Designing a minibinder against the Bacillus exosporium leader peptide

The target is the exosporium leader peptide from Bacillus.

Target sequence: MTGPTGATGATGMTGLGVTPAFGMLNTDPVTDIPAVTDTNIDFTVTGPFSGVILSTADNSITVGSTGVYAVTFSTGVSVFGEDSGILIINFTINDTVNFLSQIRIDLDQGNRIMVSKIVLLSLNQGDVLRVLIRLSSGPVSFGDASFVVEKVG

Starting binder sequence: MRIEDRLEYDSEGNLVKIRHILYPSEDYTLVYELYVVWDPETKKFVGKSGNFIKYDKKTKTLEILKKLKPEDMKGLPLN

A model of the two together, with the target as the first chain:
Amino acid sequence: MTGPTGATGATGMTGLGVTPAFGMLNTDPVTDIPAVTDTNIDFTVTGPFSGVILSTADNSITVGSTGVYAVTFSTGVSVFGEDSGILIINFTINDTVNFLSQIRIDLDQGNRIMVSKIVLLSLNQGDVLRVLIRLSSGPVSFGDASFVVEKVG
Amino acid sequence: MRIEDRLEYDSEGNLVKIRHILYPSEDYTLVYELYVVWDPETKKFVGKSGNFIKYDKKTKTLEILKKLKPEDMKGLPLN
Repeated sequence: MTGPTGATGATGMTGLGVTPAFGMLNTDPVTDIPAVTDTNIDFTVTGPFSGVILSTADNSITVGSTGVYAVTFSTGVSVFGEDSGILIINFTINDTVNFLSQIRIDLDQGNRIMVSKIVLLSLNQGDVLRVLIRLSSGPVSFGDASFVVEKVG
Repeated sequence: MRIEDRLEYDSEGNLVKIRHILYPSEDYTLVYELYVVWDPETKKFVGKSGNFIKYDKKTKTLEILKKLKPEDMKGLPLN
């Protein structure tokens, strides 16, 4: 086989020639947060990081180098009361919505689910990432949320 | 006015969250969402933080009316 040794090549390329860059922000671990349309998710806890800037005050991860990043967001979602809910979440890059990152959740009352999405993004040094609630309809809360970036190329 | 209480526990069975859901009208819901921890010295639950929330049933939107500090939770049921 003359092609790139796919899984091995990818692992090797990540370990060869890619300076480690990664970071994580979390919401408060015991607190559910009411979802409000057109607000950035409020992160209060920093995780391990290198080669990125984490800001709980700005609710952002700023990448320190140009490259391709795996970007993951996960959260628990629930609906309180007797209504159903809709939640739409996207990443933003420099305050511009990234449509490929969209997560849409439709929930009936009494349910709690965990949702996650990972995307690959080509990012430039200094790009600022946040997680935006684009739409919340109904009495939706979220929590146990984690926002992770990892440079892969 | 109808009032509904919901309690949430961690995996060890400790109470960590209380919601007091108030139904003052058909048009909106009010919620005291309280985060608590057990204080073994006083043998009482202590409020750490919370949110006072309005849910508007007509627009289906939430508004945080106030982020609650421990002093704001005095007089609210914590168990």

All structures and outcomes described here are computed predictions, and none comes from an experiment.

Problem: The first design makes the binder substitutions Asn51→Tyr in strand 4 and Lys60→Arg in strand 5. The starting binder cannot be placed reliably on the target, so the old residues' contacts are unknown. How does the design compare with the start?

Solution: It is predicted to bind better and becomes the working design. Tyr51 rests against target Ile33 and Pro34. Arg60 forms a salt bridge with target Asp83 and hydrogen bonds with Ser137 and the Ser84 backbone, while its own backbone pairs with target Gly138. A nonpolar contact and a polar network probably help locate the binder, though their contributions cannot be separated.

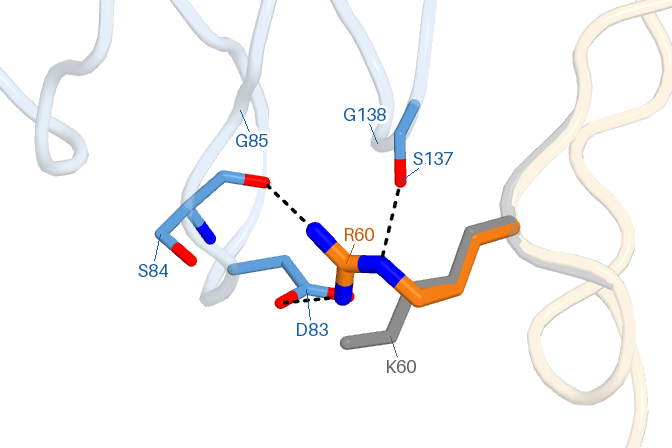
Lys60→Arg near target Asp83, Ser84, Ser137 and Gly138, with the old side chain gray, the new one orange and target residues blue. Each close-up shows one of several predicted models, with close polar atoms joined by dashes; only those that persist from model to model count as bonds in the text.

Problem: In binder strand 5, Ile64 lies against target Pro34 and Val36, and Lys67 grazes target Asp42. What follows from Ile64→Ser with Lys67→Gly?

Solution: The design is predicted to bind far worse, and its placement is uncertain. Serine offers little nonpolar surface to the target loop, and glycine may loosen the strand. Either could be responsible.

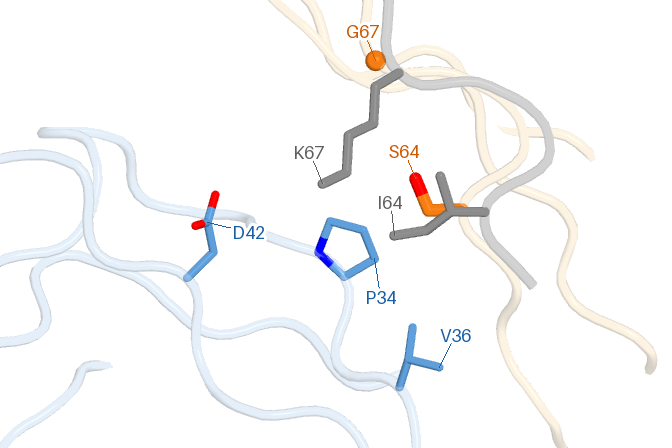
Ile64→Ser and Lys67→Gly beside target Pro34, Val36 and Asp42.

Problem: Binder Tyr55, in strand 4, hydrogen bonds to target Asp83 and covers Gly138 and Pro139, while binder Lys67 just reaches target Asp42. How does Tyr55→Ile with Lys67→Tyr fare?

Solution: Predicted binding is far worse, with no dependable arrangement of the complex. Isoleucine lacks tyrosine's hydroxyl and flat ring, which may matter, but the change at position 67 could also contribute.

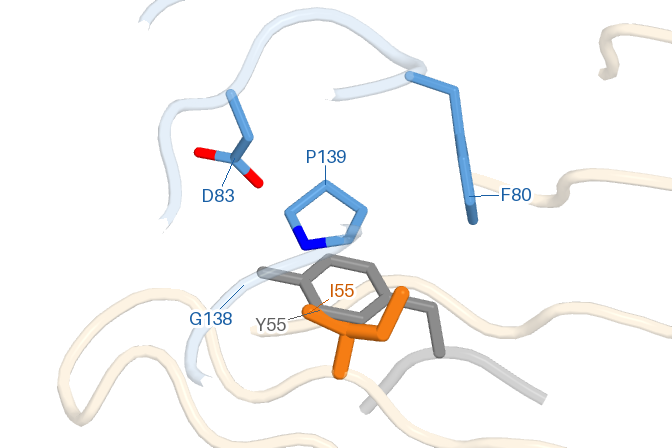
Tyr55→Ile with target Phe80, Asp83, Gly138 and Pro139.

Problem: Binder Leu62, in strand 5, sits among target Pro34, Phe80 and Pro139. What happens when Leu62→Tyr accompanies Tyr55→Arg, which replaces the ring touching target Asp83, Gly138 and Pro139?

Solution: This pair is predicted to bind much worse, and no new contacts can be trusted. Tyrosine may crowd the leucine's site, while arginine may be a poor substitute for a flat ring.

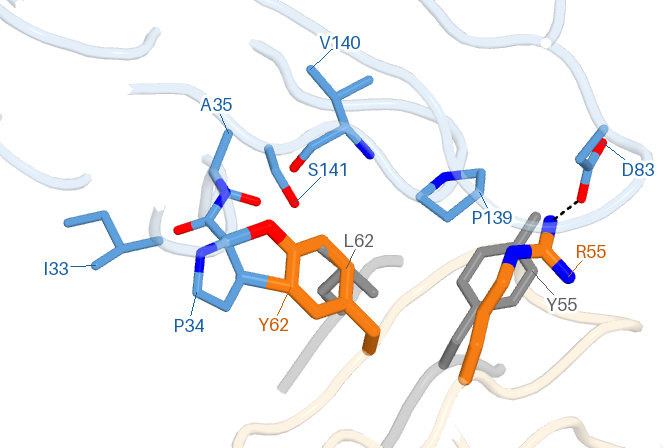
Leu62→Tyr and Tyr55→Arg near target Pro34, Asp83 and Pro139.

Problem: What does Leu62→Phe do alone, at the binder position facing target Pro34, Phe80 and Pro139?

Solution: The binder is predicted to bind far worse and loses its well-defined position. Phenylalanine is also hydrophobic, so shape is the likely difficulty: leucine seems to fit where a larger, rigid ring does not.

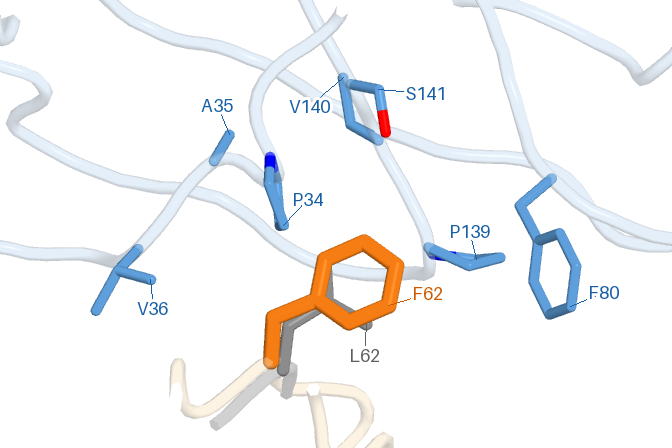
Leu62→Phe among target Pro34, Phe80 and Pro139.

Problem: Binder Arg60 bonds with target Asp83, Ser84, Ser137 and Gly138. What is the effect of Arg60→Phe?

Solution: Much worse binding is predicted, and the complex has no reliable geometry. A phenyl ring can supply neither the salt bridge nor arginine's side-chain hydrogen bonds, which probably explains the loss.

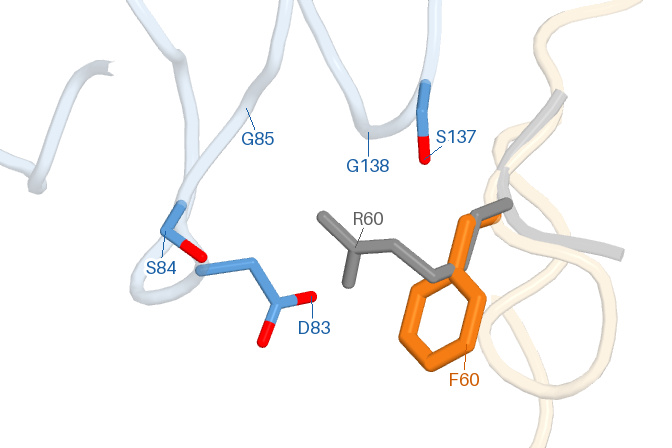
Arg60→Phe beside target Asp83, Ser84, Ser137 and Gly138.

Problem: Arg19, in binder strand 2, only brushes target Phe80. How does Arg19→Pro compare with the working design?

Solution: It is predicted to bind far better and is carried forward. Pro19 makes no lasting target contact, but the interface shifts elsewhere. Binder Arg2 and Arg6 gain salt bridges with target Glu82 and Asp32, respectively, and binder Glu4 hydrogen bonds to the target Gly81 backbone. Binder Lys17 and Tyr35 lose their bonds to target Asp32. Proline usually disrupts strands; here it may reshape the sheet so that strand 1 engages the target.

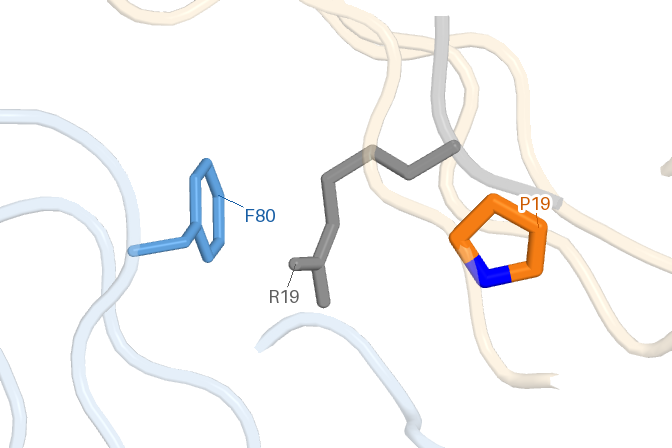
Arg19→Pro with target Phe80.

Problem: In binder strand 3, Glu33 lies against the similarly charged target Asp32 and hydrogen bonds to Ser141 and the Ile33 backbone. Binder Tyr35 leans on target Val30 and Thr31. What comes of Glu33→Leu with Tyr35→Ser?

Solution: The pair is predicted to bind better, and both substitutions join the working design. Leu33 meets target Pro34 and Phe80, and Ser35 hydrogen bonds to the target Val30 backbone. Binder Val16 now touches Val30 too, and binder His20 trades packing for a hydrogen bond with target Asp32, although binder Leu22 leaves Phe80. Exchanging charge repulsion for nonpolar contact plausibly helps, but serine may share the credit.

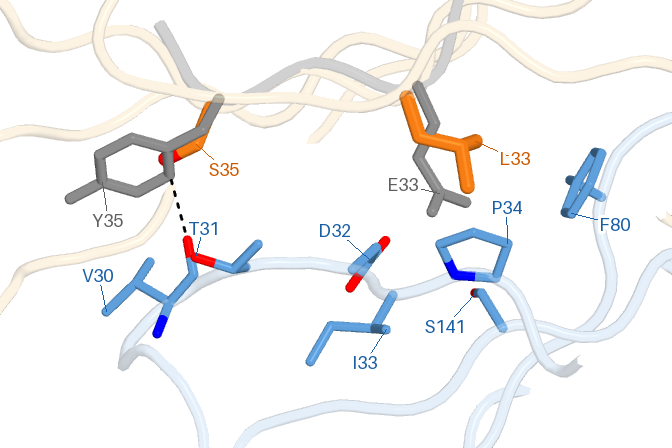
Glu33→Leu and Tyr35→Ser near target Val30, Asp32, Pro34 and Phe80.

Problem: Ile18, in binder strand 2, contacts target Val30 and Asp32, while Ser49, in strand 4, skims target Thr31. What results from Ile18→Asn with Ser49→Tyr?

Solution: The prediction is for far worse binding. Asn18 keeps both neighbours and hydrogen bonds to the target Val30 backbone, while Tyr49 bonds to target Asp28 and rests on Thr31. However, binder Arg6 loses its salt bridge and Ser35 its hydrogen bond. The new bonds apparently fail to repay the disturbance.

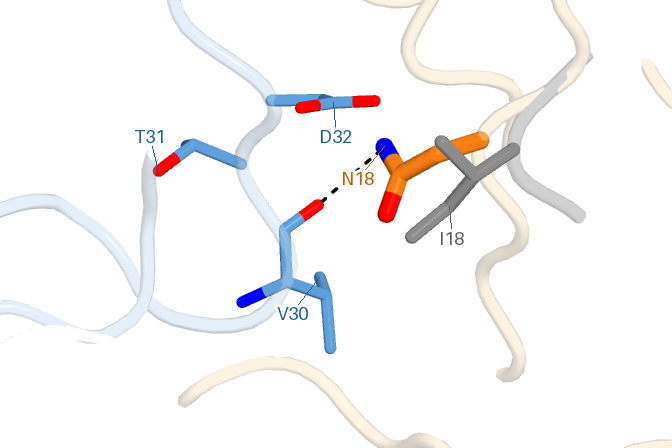
Ile18→Asn beside target Val30, Thr31 and Asp32.

Problem: Tyr9, in binder strand 1, lightly touches target Val30, and binder Tyr55 lies over target Gly138 and Pro139. How does Tyr9→Asn with Tyr55→Arg perform?

Solution: It is predicted to bind far worse, even though Arg55 forms a salt bridge with target Asp83 and still touches Pro139. Asn9 remains marginal to the interface. Losing the ring over Gly138 may be costly, or Tyr9 may support the binder's fold.

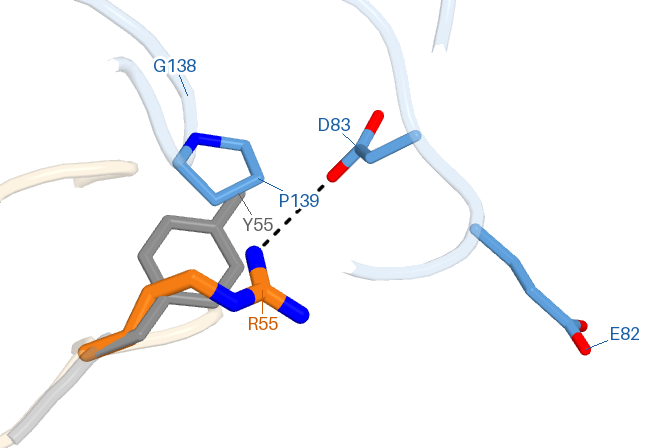
Tyr55→Arg with target Glu82, Asp83, Gly138 and Pro139.

Problem: Glu4, in binder strand 1, hydrogen bonds to the target Gly81 backbone, and Val31, in strand 3, touches target Phe80. What do Glu4→Ser and Val31→Ile do together?

Solution: Predicted binding is worse. Ile31 still meets Phe80, but Ser4 has no persistent partner on the target. Serine is probably too short to keep the bond, though isoleucine's extra bulk could also count.

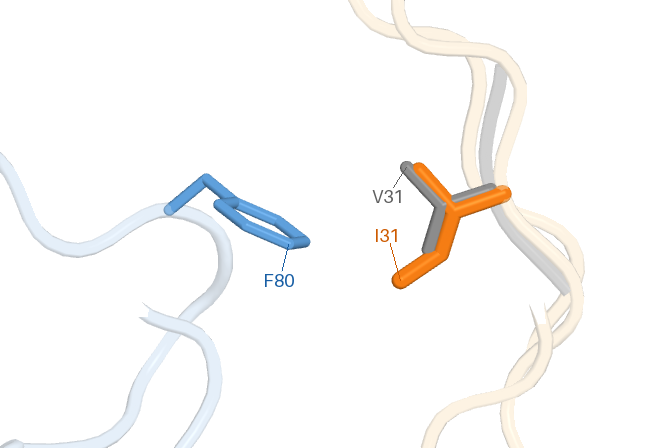
Val31→Ile next to target Phe80.

Problem: In binder strand 1, Arg6 forms a salt bridge with target Asp32 while lying against the positive target Arg112. Binder Asp10 grazes target Val30. What is expected of Arg6→Gln with Asp10→Ile?

Solution: This design is predicted to bind worse. Neither new residue holds a target contact. The salt bridge may be worth more than relief from the neighbouring positive charge, although position 10 could play a part.

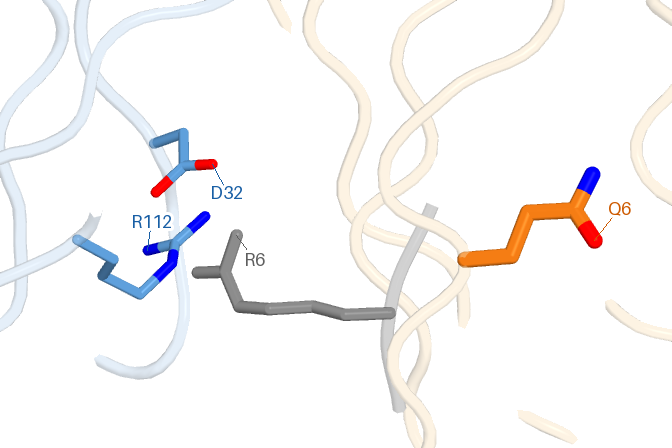
Arg6→Gln with target Asp32 and Arg112.

Problem: Binder Leu33 nestles against target Pro34 and Phe80. What does Leu33→Asp change?

Solution: The binder is predicted to bind worse. Its Asp33 gives up both contacts and sits against the negative target Asp32. Binder Asp10 and Leu22 gain contacts with target Val30 and Phe80, respectively, but these seem not to offset the repulsion and lost packing. This fits the earlier result of replacing glutamate here.

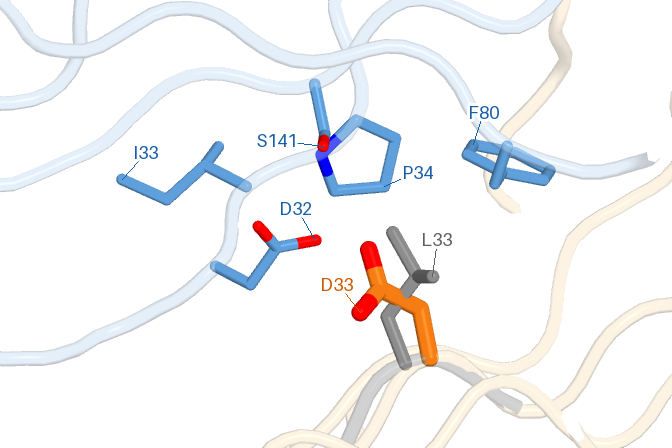
Leu33→Asp among target Asp32, Pro34 and Phe80.

Problem: Binder Tyr55 covers target Gly138 and Pro139, and binder Arg60 now hydrogen bonds with target Ser84, Ser137 and Gly138. How does Tyr55→Ala with Arg60→Met fare?

Solution: Worse binding is predicted. Ala55 makes no regular target contact, and Met60 retains only the packing and backbone bond with Gly138. Both the missing ring and the missing side-chain hydrogen bonds are plausible causes.

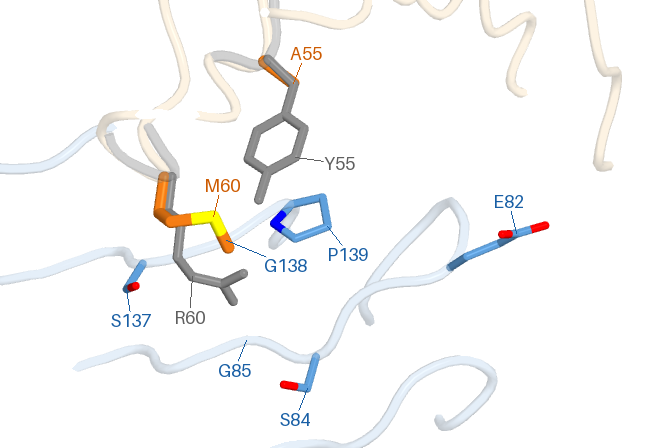
Arg60→Met and Tyr55→Ala near target Ser84, Ser137, Gly138 and Pro139.

Problem: Binder Ser35 hydrogen bonds to the backbone of target Val30. What happens with Ser35→Thr?

Solution: The design is predicted to bind worse. Thr35 makes the same hydrogen bond, so the contacts do not explain the difference.

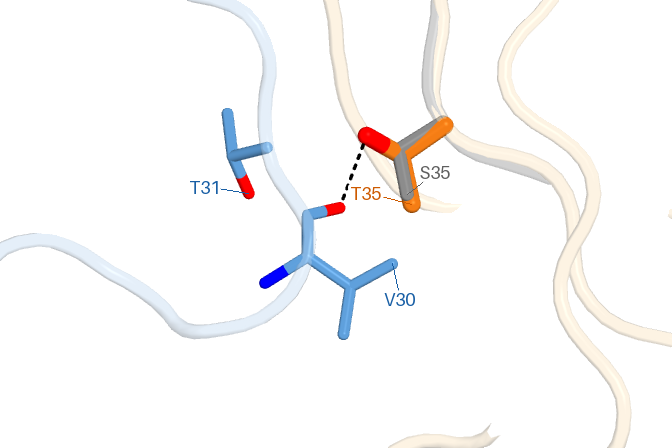
Ser35→Thr beside target Val30 and Thr31.

Problem: Binder Tyr51 rests on target Ile33 and Pro34, and binder Arg60 engages target Ser84, Ser137 and Gly138. What follows from Tyr51→His with Arg60→Phe?

Solution: Together they make predicted binding worse. His51 touches only Pro34, and Phe60 keeps only the backbone bond to Gly138. Reduced nonpolar coverage may add to the lost polar bonds, consistent with the earlier result for Arg60→Phe alone.

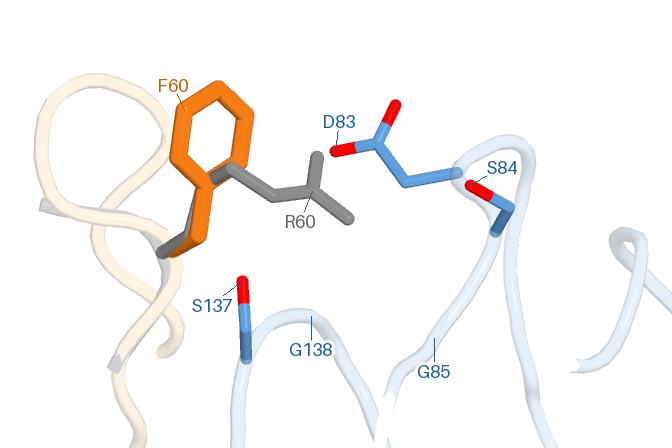
Arg60→Phe with target Asp83, Ser84, Ser137 and Gly138.

Problem: Binder Arg6 touches both the negative Asp32 and the positive Arg112 of the target. What does the charge reversal Arg6→Glu do?

Solution: The resulting binder is predicted to bind worse. Glu6 forms no stable contact, even with Arg112, and binder Glu4 loses its bond to target Gly81. As the glutamine design also suggests, arginine's pairing with Asp32 probably helps hold strand 1 against the target.

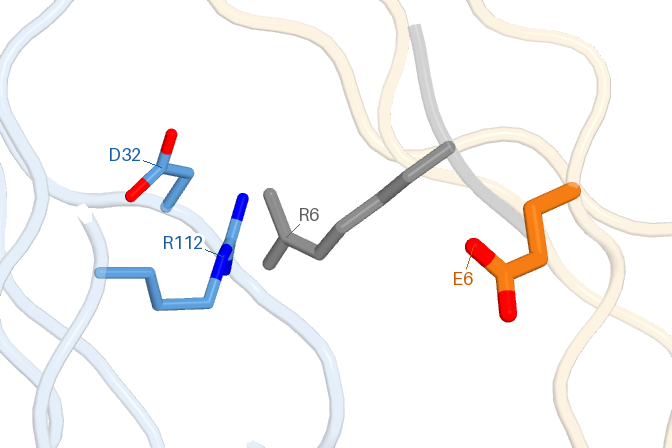
Arg6→Glu near target Asp32 and Arg112.

The best design overall carries Arg19→Pro, Glu33→Leu, Tyr35→Ser, Asn51→Tyr and Lys60→Arg. It is predicted to bind far better than the start, with a confidently modelled interface.

Final binder sequence: MRIEDRLEYDSEGNLVKIPHILYPSEDYTLVYLLSVVWDPETKKFVGKSGYFIKYDKKTRTLEILKKLKPEDMKGLPLN

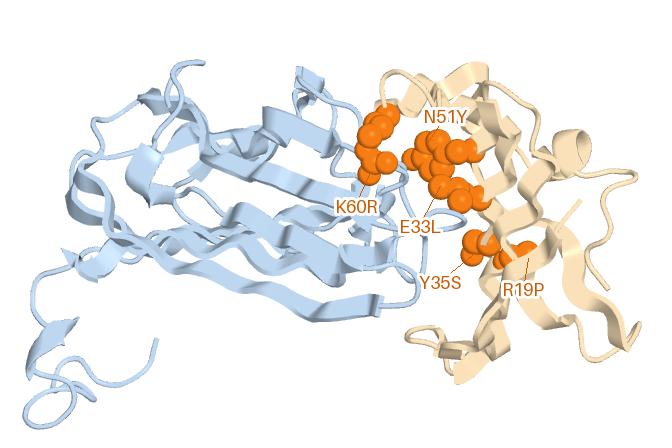
The whole final complex, with the target pale blue, the binder pale orange and side chains that differ from the start as orange spheres.

The predictions favor a binder that covers target Pro34 and Phe80 with aliphatic side chains. Binder Leu33, Ile53 and Leu62 touch both, flanked by Val31, Tyr51 and Ile64. Binder Val16 and Ile18 cover target Val30, and the ring of binder Tyr55 lies over target Gly138 and Pro139. Of these positions, only 33 and 62 are tested by single substitutions.

Around that patch, the favored polar residues are Arg60 for target Ser84 and Ser137, Arg6 for target Asp32, and Ser35 for the target Val30 backbone. Binder Glu4, His20 and Lys67 add bonds to target Gly81, Asp32 and Asp42, respectively. Proline is strongly favored over arginine at binder position 19, apparently through an indirect effect.

On the binder, the predictions disfavor an acid at 33, an aromatic ring at 62, threonine at 35 and the tested replacements for arginine at 6 and 60. Every paired substitution that removes Ile18, Tyr55 or Ile64 also fares worse, even when it adds a hydrogen bond or salt bridge.